The starting design was an antibody Fv, made of heavy and light variable domains, set against a DUF4065 domain-containing protein from Lactobacillaceae. All structures and outcomes described here came from computation rather than measurement, and may not reflect real binding. Residues are numbered sequentially along each chain.

Target sequence: MSMNELSQHILAVGSESKLAVTNLALQKVMYFSIRKYLKEHDPDEFIEEVYDTPFQTWQYGPVVPEIYFKFSVFGSMPIANLGKYKNQYAVFDDEIKKLLQENVFDLVGRSHQQSFWQKNRADGKNIDACYNLSNISDD

Starting design: VH: QVQLQQSGPGLVKPSQTLSLTCAISGDSISSSYNFWNWIRQSPSRGLEWLGRIVISSKVYNDYALSVKSRITINPDTSKNQFSLQLNSVTPEDTAVYYCARSKPKGDDAFDIWGQGTLVTVSS VL: DIQMTQSPSSLSASVGDRVTITCRASQTILDDLAWYQQKPGKAPKLLIYAASTLQSGVPSRFSGSGSGTDFTLTISSLQPEDFATYYCQQGLGGPTFGQGTKVEIK

Modelled complex:
Amino acid sequence: MSMNELSQHILAVGSESKLAVTNLALQKVMYFSIRKYLKEHDPDEFIEEVYDTPFQTWQYGPVVPEIYFKFSVFGSMPIANLGKYKNQYAVFDDEIKKLLQENVFDLVGRSHQQSFWQKNRADGKNIDACYNLSNISDD
Amino acid sequence: QVQLQQSGPGLVKPSQTLSLTCAISGDSISSSYNFWNWIRQSPSRGLEWLGRIVISSKVYNDYALSVKSRITINPDTSKNQFSLQLNSVTPEDTAVYYCARSKPKGDDAFDIWGQGTLVTVSS
Amino acid sequence: DIQMTQSPSSLSASVGDRVTITCRASQTILDDLAWYQQKPGKAPKLLIYAASTLQSGVPSRFSGSGSGTDFTLTISSLQPEDFATYYCQQGLGGPTFGQGTKVEIK
């Protein structure tokens, strides 16, 4: 299990639901899907294996750099890749569909309200810090 | 202090390959998730972004649609350099070419620029 | 591609004047907007990024504002060294630049 596989799953859910997925939306949907899981469950082996590479505090909220670079060729356009659905990640499907229908800029703003992002990015700090699972679930 | 130093020929014949190199000092081509970009400027078209690379687990590249079929940007990590190759040039490729650093943290601003290289495409 | 349109294309001003340059994006770019100054024969110099954040070493008379599609660069009191061409640039998509605004001595 991996963050890369979760990203492929999100693309597949978006494609099946006819919901556009931009690179920025992908990052926010991964973040808030994992955050919801952590609000509803104590950290377990499943989420620890999924979270194999951390989010970092970037200007527009939490980003997994390798996944961002993979899709940066699309710029601000929807990612054309169809993804790959895996039943292991089906627990995220309802939240993924909900988040993909939200305004991505509202998701960015929501991520900026968390203390870990603010501690590292607010007031011009510009520090790229790695989230751990407790940072994601806090607040 | 980070600096970008460009090198390469200023005259290229039509149909040939334009080739430039950008040397990085004060930073590593593979550190801090920097994008390494090529940008050109001409009086008729202004500033045009051509493409970029980033080195992470592998080399990722993005090329502007207008040059995608003709452009290659390669790193040379042992020399801390990156290159531009633009194939099949025409006089419309005459411009000042810049290398530049940007950060992919959602604000893609070009904070460090090379000195610029005028490349003339002429018979 | 996201098109960036600057206004005006050129302006004449005197030392001490307040100068305002505008930039409009063809679609929302959040605050992913940079401003550059360029003098003849030199590379562009970054002034402002993220619409309003001043680059280190840039004088405080430069300021940026706006979000979404409409952005403004302001020079509060023009100095002799500020006569140059100014460019905006969006970075949300593949980077694109405005056509430039030339600020000339009156």

The heavy chain gathered around a helical stretch of the target. Heavy Tyr33, Phe35, Val54, Ser56, Tyr60 and Pro104 surrounded target Phe69, while heavy Ser56, Ser57 and Tyr60 hydrogen-bonded to target Glu66. Heavy framework residue Asp62 reached target Ser72 and Val73. CDR-H3 lay along the target loop from Trp58 to Tyr60, and CDR-L1 covered target Tyr60 and Phe105.

## Variant 1: light 93

In a word, the prediction for isoleucine in place of light Gly93 was worse, and by a wide margin. The glycine, in CDR-L3, had only grazed target Gly75 and Ser76, and the variant could not be placed reliably on the target. A branched side chain may have crowded that loop or restricted a backbone that relied on glycine's freedom.

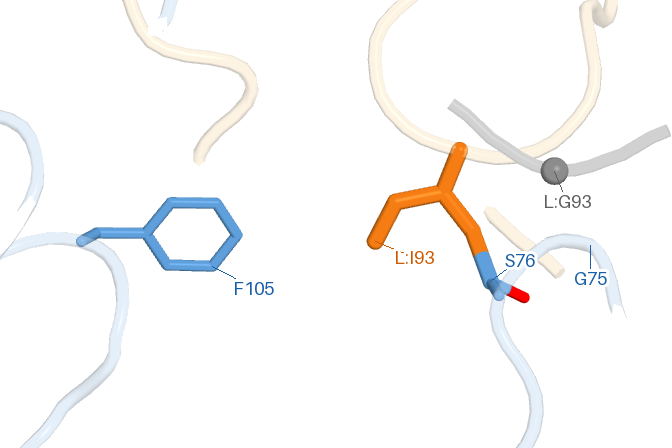
Isoleucine (orange) in place of light Gly93 (gray), with target Gly75, Ser76 and Phe105 (blue). Dashes in these pictures mark polar contacts in a single prediction; a bond that most other predictions lack is treated as absent in the text.

## Variant 2: heavy 57, 104 and 106

Carrying arginine in place of heavy Ser57 and tryptophans in place of heavy Pro104 and Gly106, the modelled complex appeared far less stable than the running best. Ser57 had hydrogen-bonded to target Glu66, Pro104 had rested against target Trp58 and Phe69, and the Gly106 backbone had bonded to target Tyr60. No dependable binding mode emerged. Three large residues were plausibly too much for these close contacts, though none could be blamed individually.

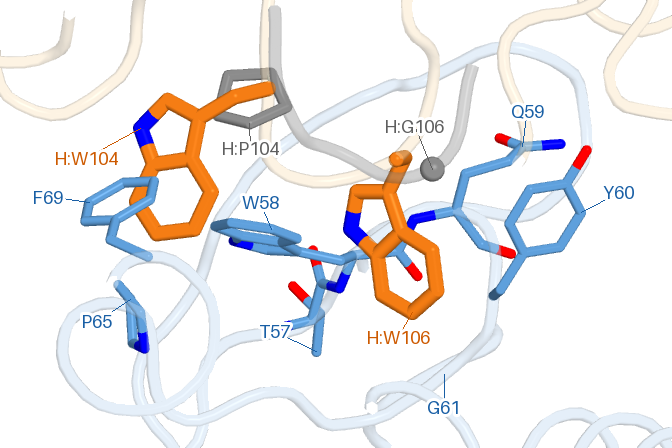
Tryptophans in place of heavy Pro104 and Gly106, overlaid on the earlier pose, near target Trp58, Gln59, Tyr60 and Phe69.

## Variant 3: heavy 106

With tyrosine in place of heavy Gly106, the binder was predicted to hold the target much less firmly. The glycine had been close enough to target Tyr60 for a backbone hydrogen bond, whereas the variant's position was uncertain. An aromatic ring probably did not fit CDR-H3 as the loop then lay.

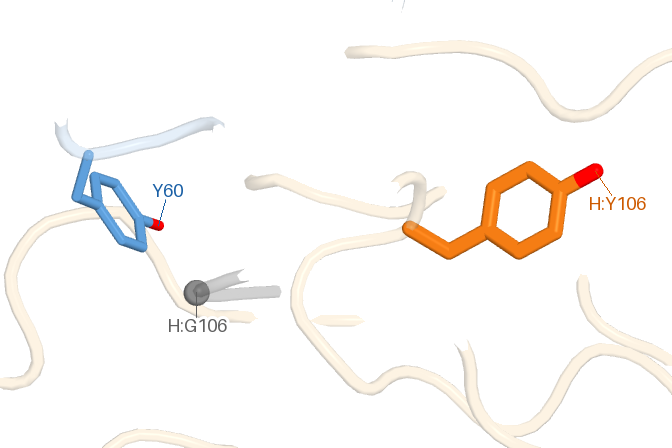
Tyrosine in place of heavy Gly106, overlaid on the earlier pose, beside target Tyr60.

## Variant 4: heavy 60

With tryptophan in place of heavy Tyr60, predicted binding was sharply reduced. This CDR-H2 tyrosine had done two jobs, hydrogen-bonding to target Glu66 and lying against target Phe69 and Lys70. The variant gave no trustworthy arrangement to inspect. Tryptophan is also aromatic, but it is wider and has no hydroxyl, so it likely could not fill both roles.

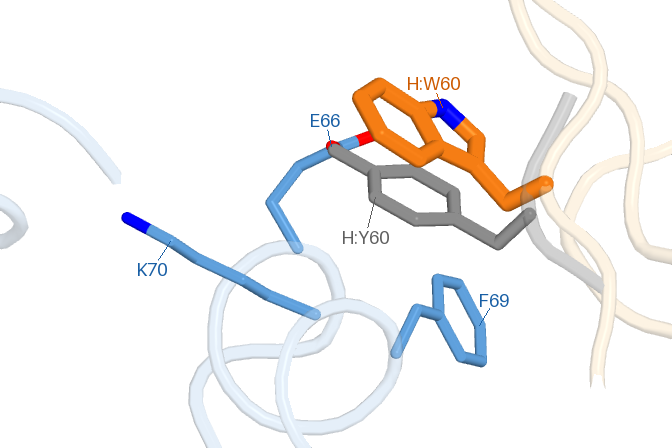
Tryptophan in place of heavy Tyr60, overlaid on the earlier pose, with target Glu66, Phe69 and Lys70.

## Variant 5: heavy 35 and 57, light 94

The variant with valine in place of heavy Phe35, threonine in place of heavy Ser57 and lysine in place of light Gly94 was expected to bind far less tightly than the running best. Before, Phe35 had met target Phe69, Ser57 had bonded to target Glu66, and Gly94 had brushed target Gly75. The new complex was too uncertain to read. Losing an aromatic partner for Phe69 could have mattered, as could crowding at either small residue.

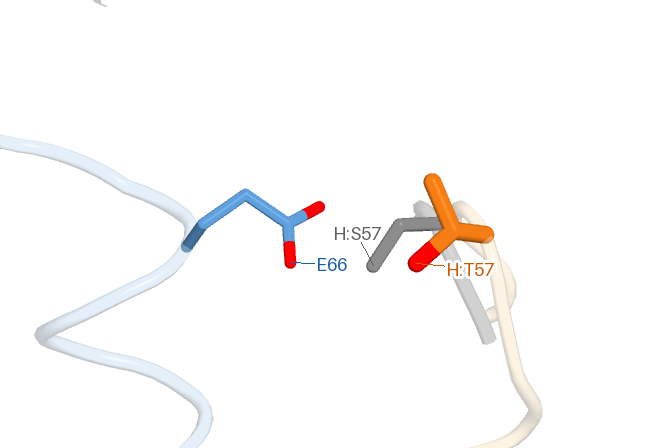
Threonine in place of heavy Ser57, overlaid on the earlier pose, beside target Glu66.

## Variant 6: heavy 105

Glutamine in place of heavy Lys105 could be summed up as better in the prediction, and it became the running best. The lysine had lain against target Trp58, formed a salt bridge with target Asp128 and shared a backbone hydrogen bond with target Gln59. Glutamine kept Trp58 but gave up the other two, settling against target Tyr60 and Tyr68. The bond from heavy Gly106 to target Tyr60 also disappeared. A neutral amide may have suited these aromatic surroundings better than a charge, enough to outweigh the lost polar contacts.

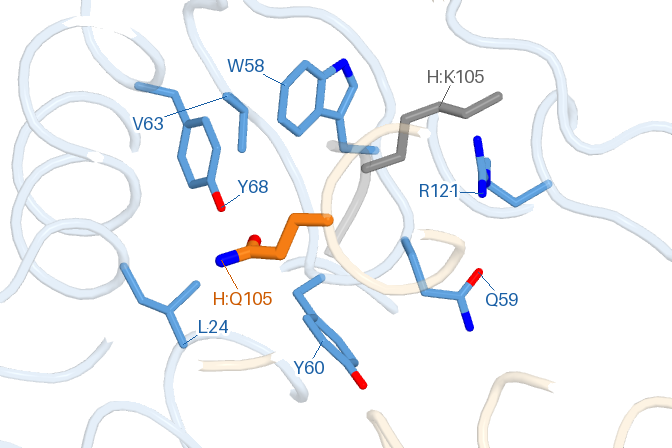
Glutamine in place of heavy Lys105, with target Trp58, Gln59, Tyr60 and Tyr68.

## Variant 7: heavy 105

Carrying leucine in place of heavy Gln105, the computed complex appeared much less stable than the running best. Leucine touched the same target residues as glutamine, namely Trp58, Tyr60 and Tyr68, so the contacts did not explain the drop. Glutamine's polar tip or slimmer shape may have mattered. An aromatic neighbourhood did not guarantee that a more hydrophobic residue would help.

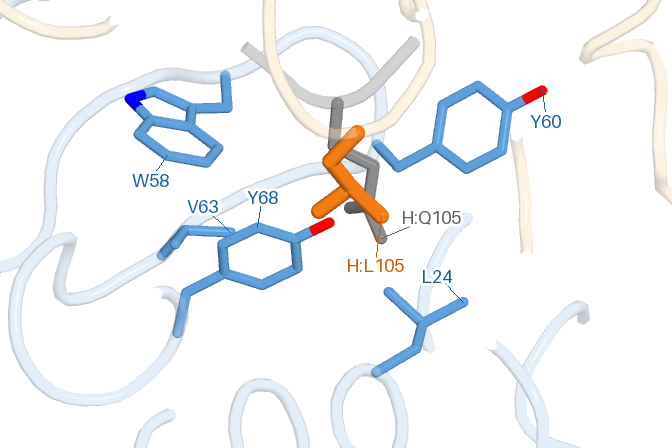
Leucine in place of heavy Gln105, among target Trp58, Tyr60 and Tyr68.

## Variant 8: heavy 52

With glutamine in place of heavy Arg52, the modelled binder held the target far less firmly. The arginine had made only glancing contact with target Ser72, yet the variant found no well-defined placement. So small a contact hardly accounted for this, and Arg52 may instead have supported the binder's own loops.

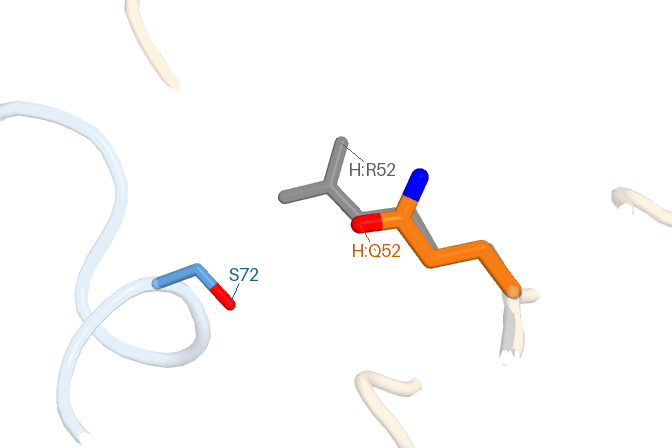
Glutamine in place of heavy Arg52, overlaid on the earlier pose, near target Ser72.

## Variant 9: heavy 54 and 105, light 29

With leucine in place of heavy Val54, lysine in place of heavy Gln105 and phenylalanine in place of light Ile29, predicted binding fell steeply. Val54 had adjoined target Phe69, Gln105 had sat among the target's aromatic rings, and Ile29 had skimmed target Tyr60. The variant's docking was unresolved. Restoring lysine undid an earlier gain, but the starting design had docked with that lysine, so the two enlarged hydrophobic residues probably played some part.

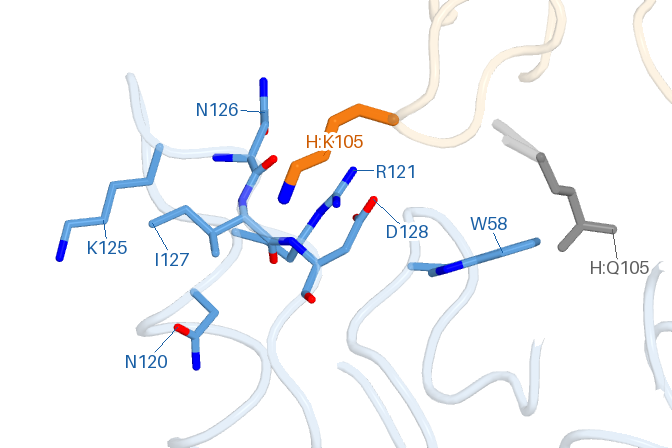
Lysine in place of heavy Gln105, overlaid on the earlier pose, with target Trp58, Arg121, Ile127 and Asp128.

## Variant 10: heavy 54, light 32 and 93

Taken together, isoleucine in place of heavy Val54, asparagine in place of light Asp32 and isoleucine in place of light Gly93 gave a variant expected to bind much less tightly than the running best. The original residues had contacted target Phe69, target Tyr60 and, faintly, target Gly75 and Ser76, respectively. No reliable complex was obtained. Isoleucine at light 93 had already been heavily penalized alone and could have sufficed here, so little was learned about the other two mutations.

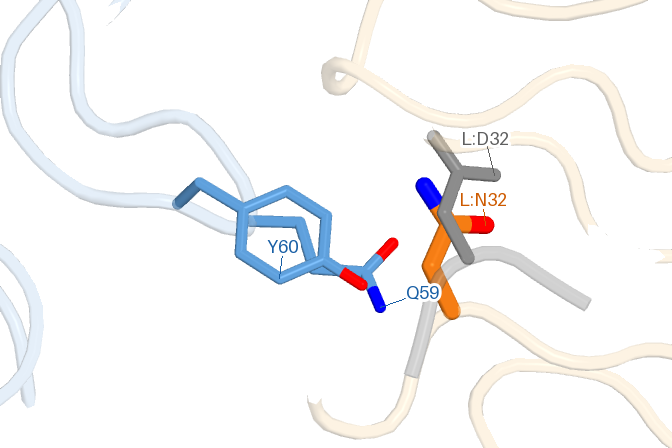
Asparagine in place of light Asp32, with target Gln59 and Tyr60.

## Variant 11: heavy 107

For glycine in place of heavy Asp107, the computed verdict was much better, and this mutation joined Gln105 in the running best. The aspartate had formed a salt bridge with target Arg121, while the glycine merely brushed target Gln59.

The gains appeared at heavy Gln105. It left target Tyr60 and Tyr68, met target Ile127, and made backbone hydrogen bonds to target Gln59 and Arg121. Glycine's flexibility probably let CDR-H3 settle into a better fit, which was worth more than the salt bridge.

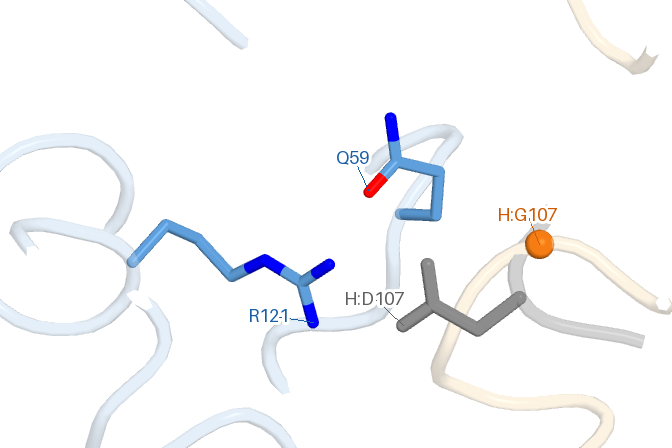
Glycine in place of heavy Asp107, with target Gln59 and Arg121.

## Variant 12: heavy 105

Carrying histidine in place of heavy Gln105, the predicted complex appeared less stable than the running best. Histidine kept the contact with target Trp58 and both backbone bonds, but exchanged target Ile127 for a hydrogen bond to target Asp128. Light Asp31 also gained a bond to target Gln59. The extra hydrogen bonds brought no net benefit, perhaps because the rigid ring fitted less well than glutamine's flexible chain.

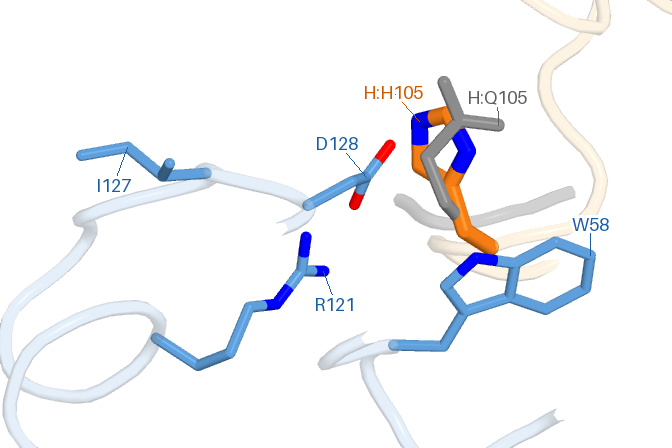
Histidine in place of heavy Gln105, with target Trp58, Arg121, Ile127 and Asp128.

## Variant 13: heavy 104

With threonine in place of heavy Pro104, the binder was computed to hold the target far less firmly. Threonine still reached target Trp58 and Phe69, but other contacts shifted. Heavy Tyr33 came away from target Pro65 and Phe69, and heavy Gln105 lost its bond to target Arg121 while picking up contact with target Asp128. Proline's ring seems to have fixed the shape of CDR-H3 and thereby positioned the residues around it.

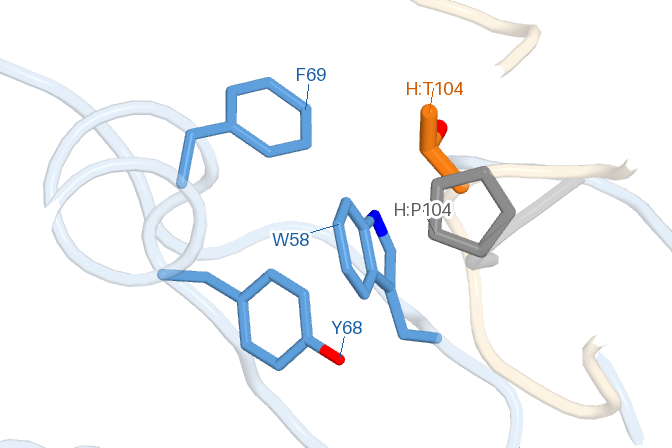
Threonine in place of heavy Pro104, with target Trp58, Tyr68 and Phe69.

## Variant 14: light 91

With alanine in place of light Gly91, predicted binding was roughly maintained, and the running best stayed unchanged. Neither residue made a lasting contact with the target. This CDR-L3 position apparently had room for a methyl group but nothing to gain from it.

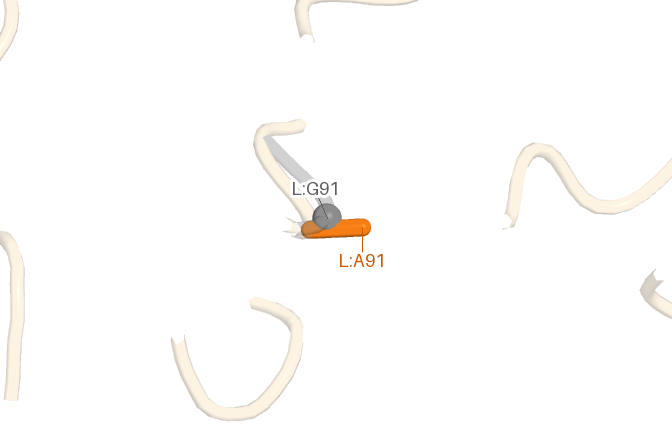
Alanine in place of light Gly91, with no target residue near enough to be drawn.

## Variant 15: heavy 35 and 106, light 32

The variant with tryptophan in place of heavy Phe35, isoleucine in place of heavy Gly106 and asparagine in place of light Asp32 was expected to bind more tightly than the running best, and all three mutations were carried forward. Tryptophan kept target Phe69 and extended to target Ser72. Isoleucine rested against target Ile127, where glycine had only skirted target Gln59 and Arg121. Asparagine preserved the aspartate's backbone bond and contact with target Tyr60.

Added nonpolar contact was a plausible cause, but no mutation could be credited separately. Position 106 accepted a side chain here although tyrosine had fared badly, perhaps because isoleucine is smaller or because the loop had since shifted.

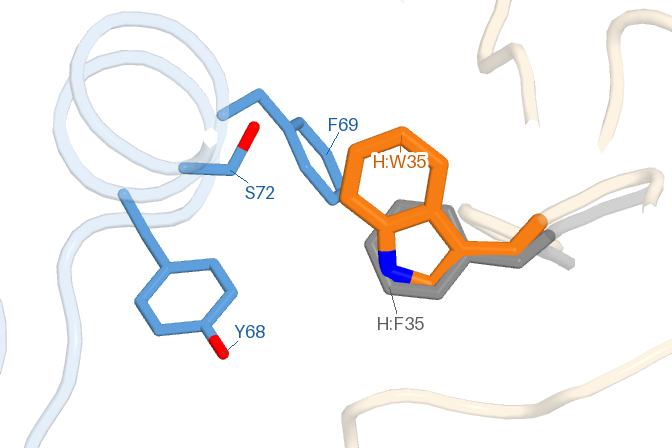
Tryptophan in place of heavy Phe35, with target Tyr68, Phe69 and Ser72.

## Variant 16: light 30

Glycine in place of light Leu30 was, in a word, neutral in the prediction, and it was not kept. Leucine had lain against target Tyr60 and Phe105, whereas glycine retained only a faint touch on Phe105. Light Ala50 gained contact with target Gln59, which may have offset the loss.

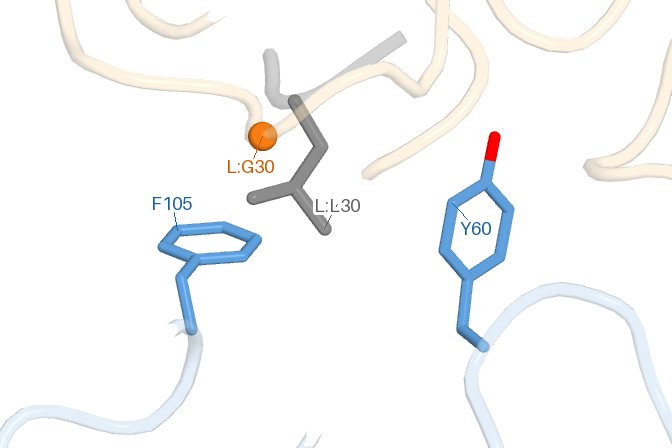
Glycine in place of light Leu30, with target Tyr60 and Phe105.

## The final design

The best design overall was variant 15, which carried heavy Trp35, Gln105, Ile106 and Gly107 and light Asn32. It was predicted to bind far better than the starting design, with a confidently modelled interface.

Final design: VH: QVQLQQSGPGLVKPSQTLSLTCAISGDSISSSYNWWNWIRQSPSRGLEWLGRIVISSKVYNDYALSVKSRITINPDTSKNQFSLQLNSVTPEDTAVYYCARSKPQIGDAFDIWGQGTLVTVSS VL: DIQMTQSPSSLSASVGDRVTITCRASQTILDNLAWYQQKPGKAPKLLIYAASTLQSGVPSRFSGSGSGTDFTLTISSLQPEDFATYYCQQGLGGPTFGQGTKVEIK

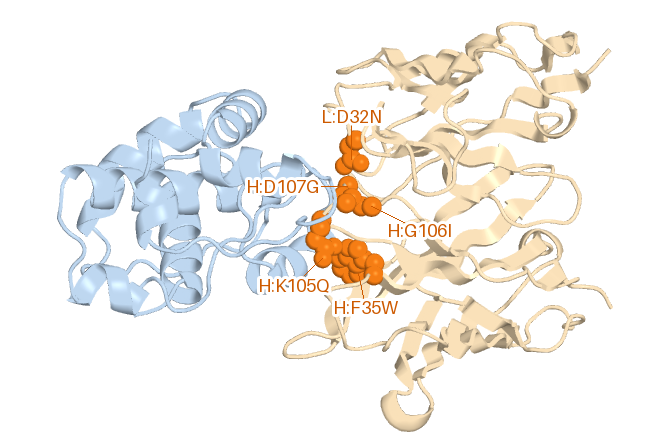
The whole final complex, with the target in pale blue, the binder in pale orange and the side chains that differ from the start as orange spheres.

## What the predictions favored

On the target's helix, the predictions favored aromatic and compact residues around Phe69, supplied by heavy Tyr33, Trp35, Val54, Tyr60 and Pro104. Target Glu66 was served by the hydroxyl-bearing heavy Ser56, Ser57 and Tyr60. On the light side, Asp31 and Asn32 hydrogen-bonded to target Tyr60, while Thr28 and the apparently dispensable Leu30 covered target Phe105.

In CDR-H3, the favored pattern was rigid proline at 104, neutral glutamine at 105 and flexible glycine at 107, with isoleucine fitting at 106. This gave backbone bonds to target Gln59 and Arg121 and nonpolar contact with target Trp58 and Ile127. Both clear single-mutation gains gave up a salt bridge, so loop fit seemed to count for more than charge pairing.

The predictions argued against leucine, histidine or lysine at heavy 105, threonine at heavy 104, tryptophan at heavy 60 and isoleucine at light 93, as well as an aromatic at heavy 106 in the original loop. They also favored keeping heavy Arg52, despite how little of the target it touched.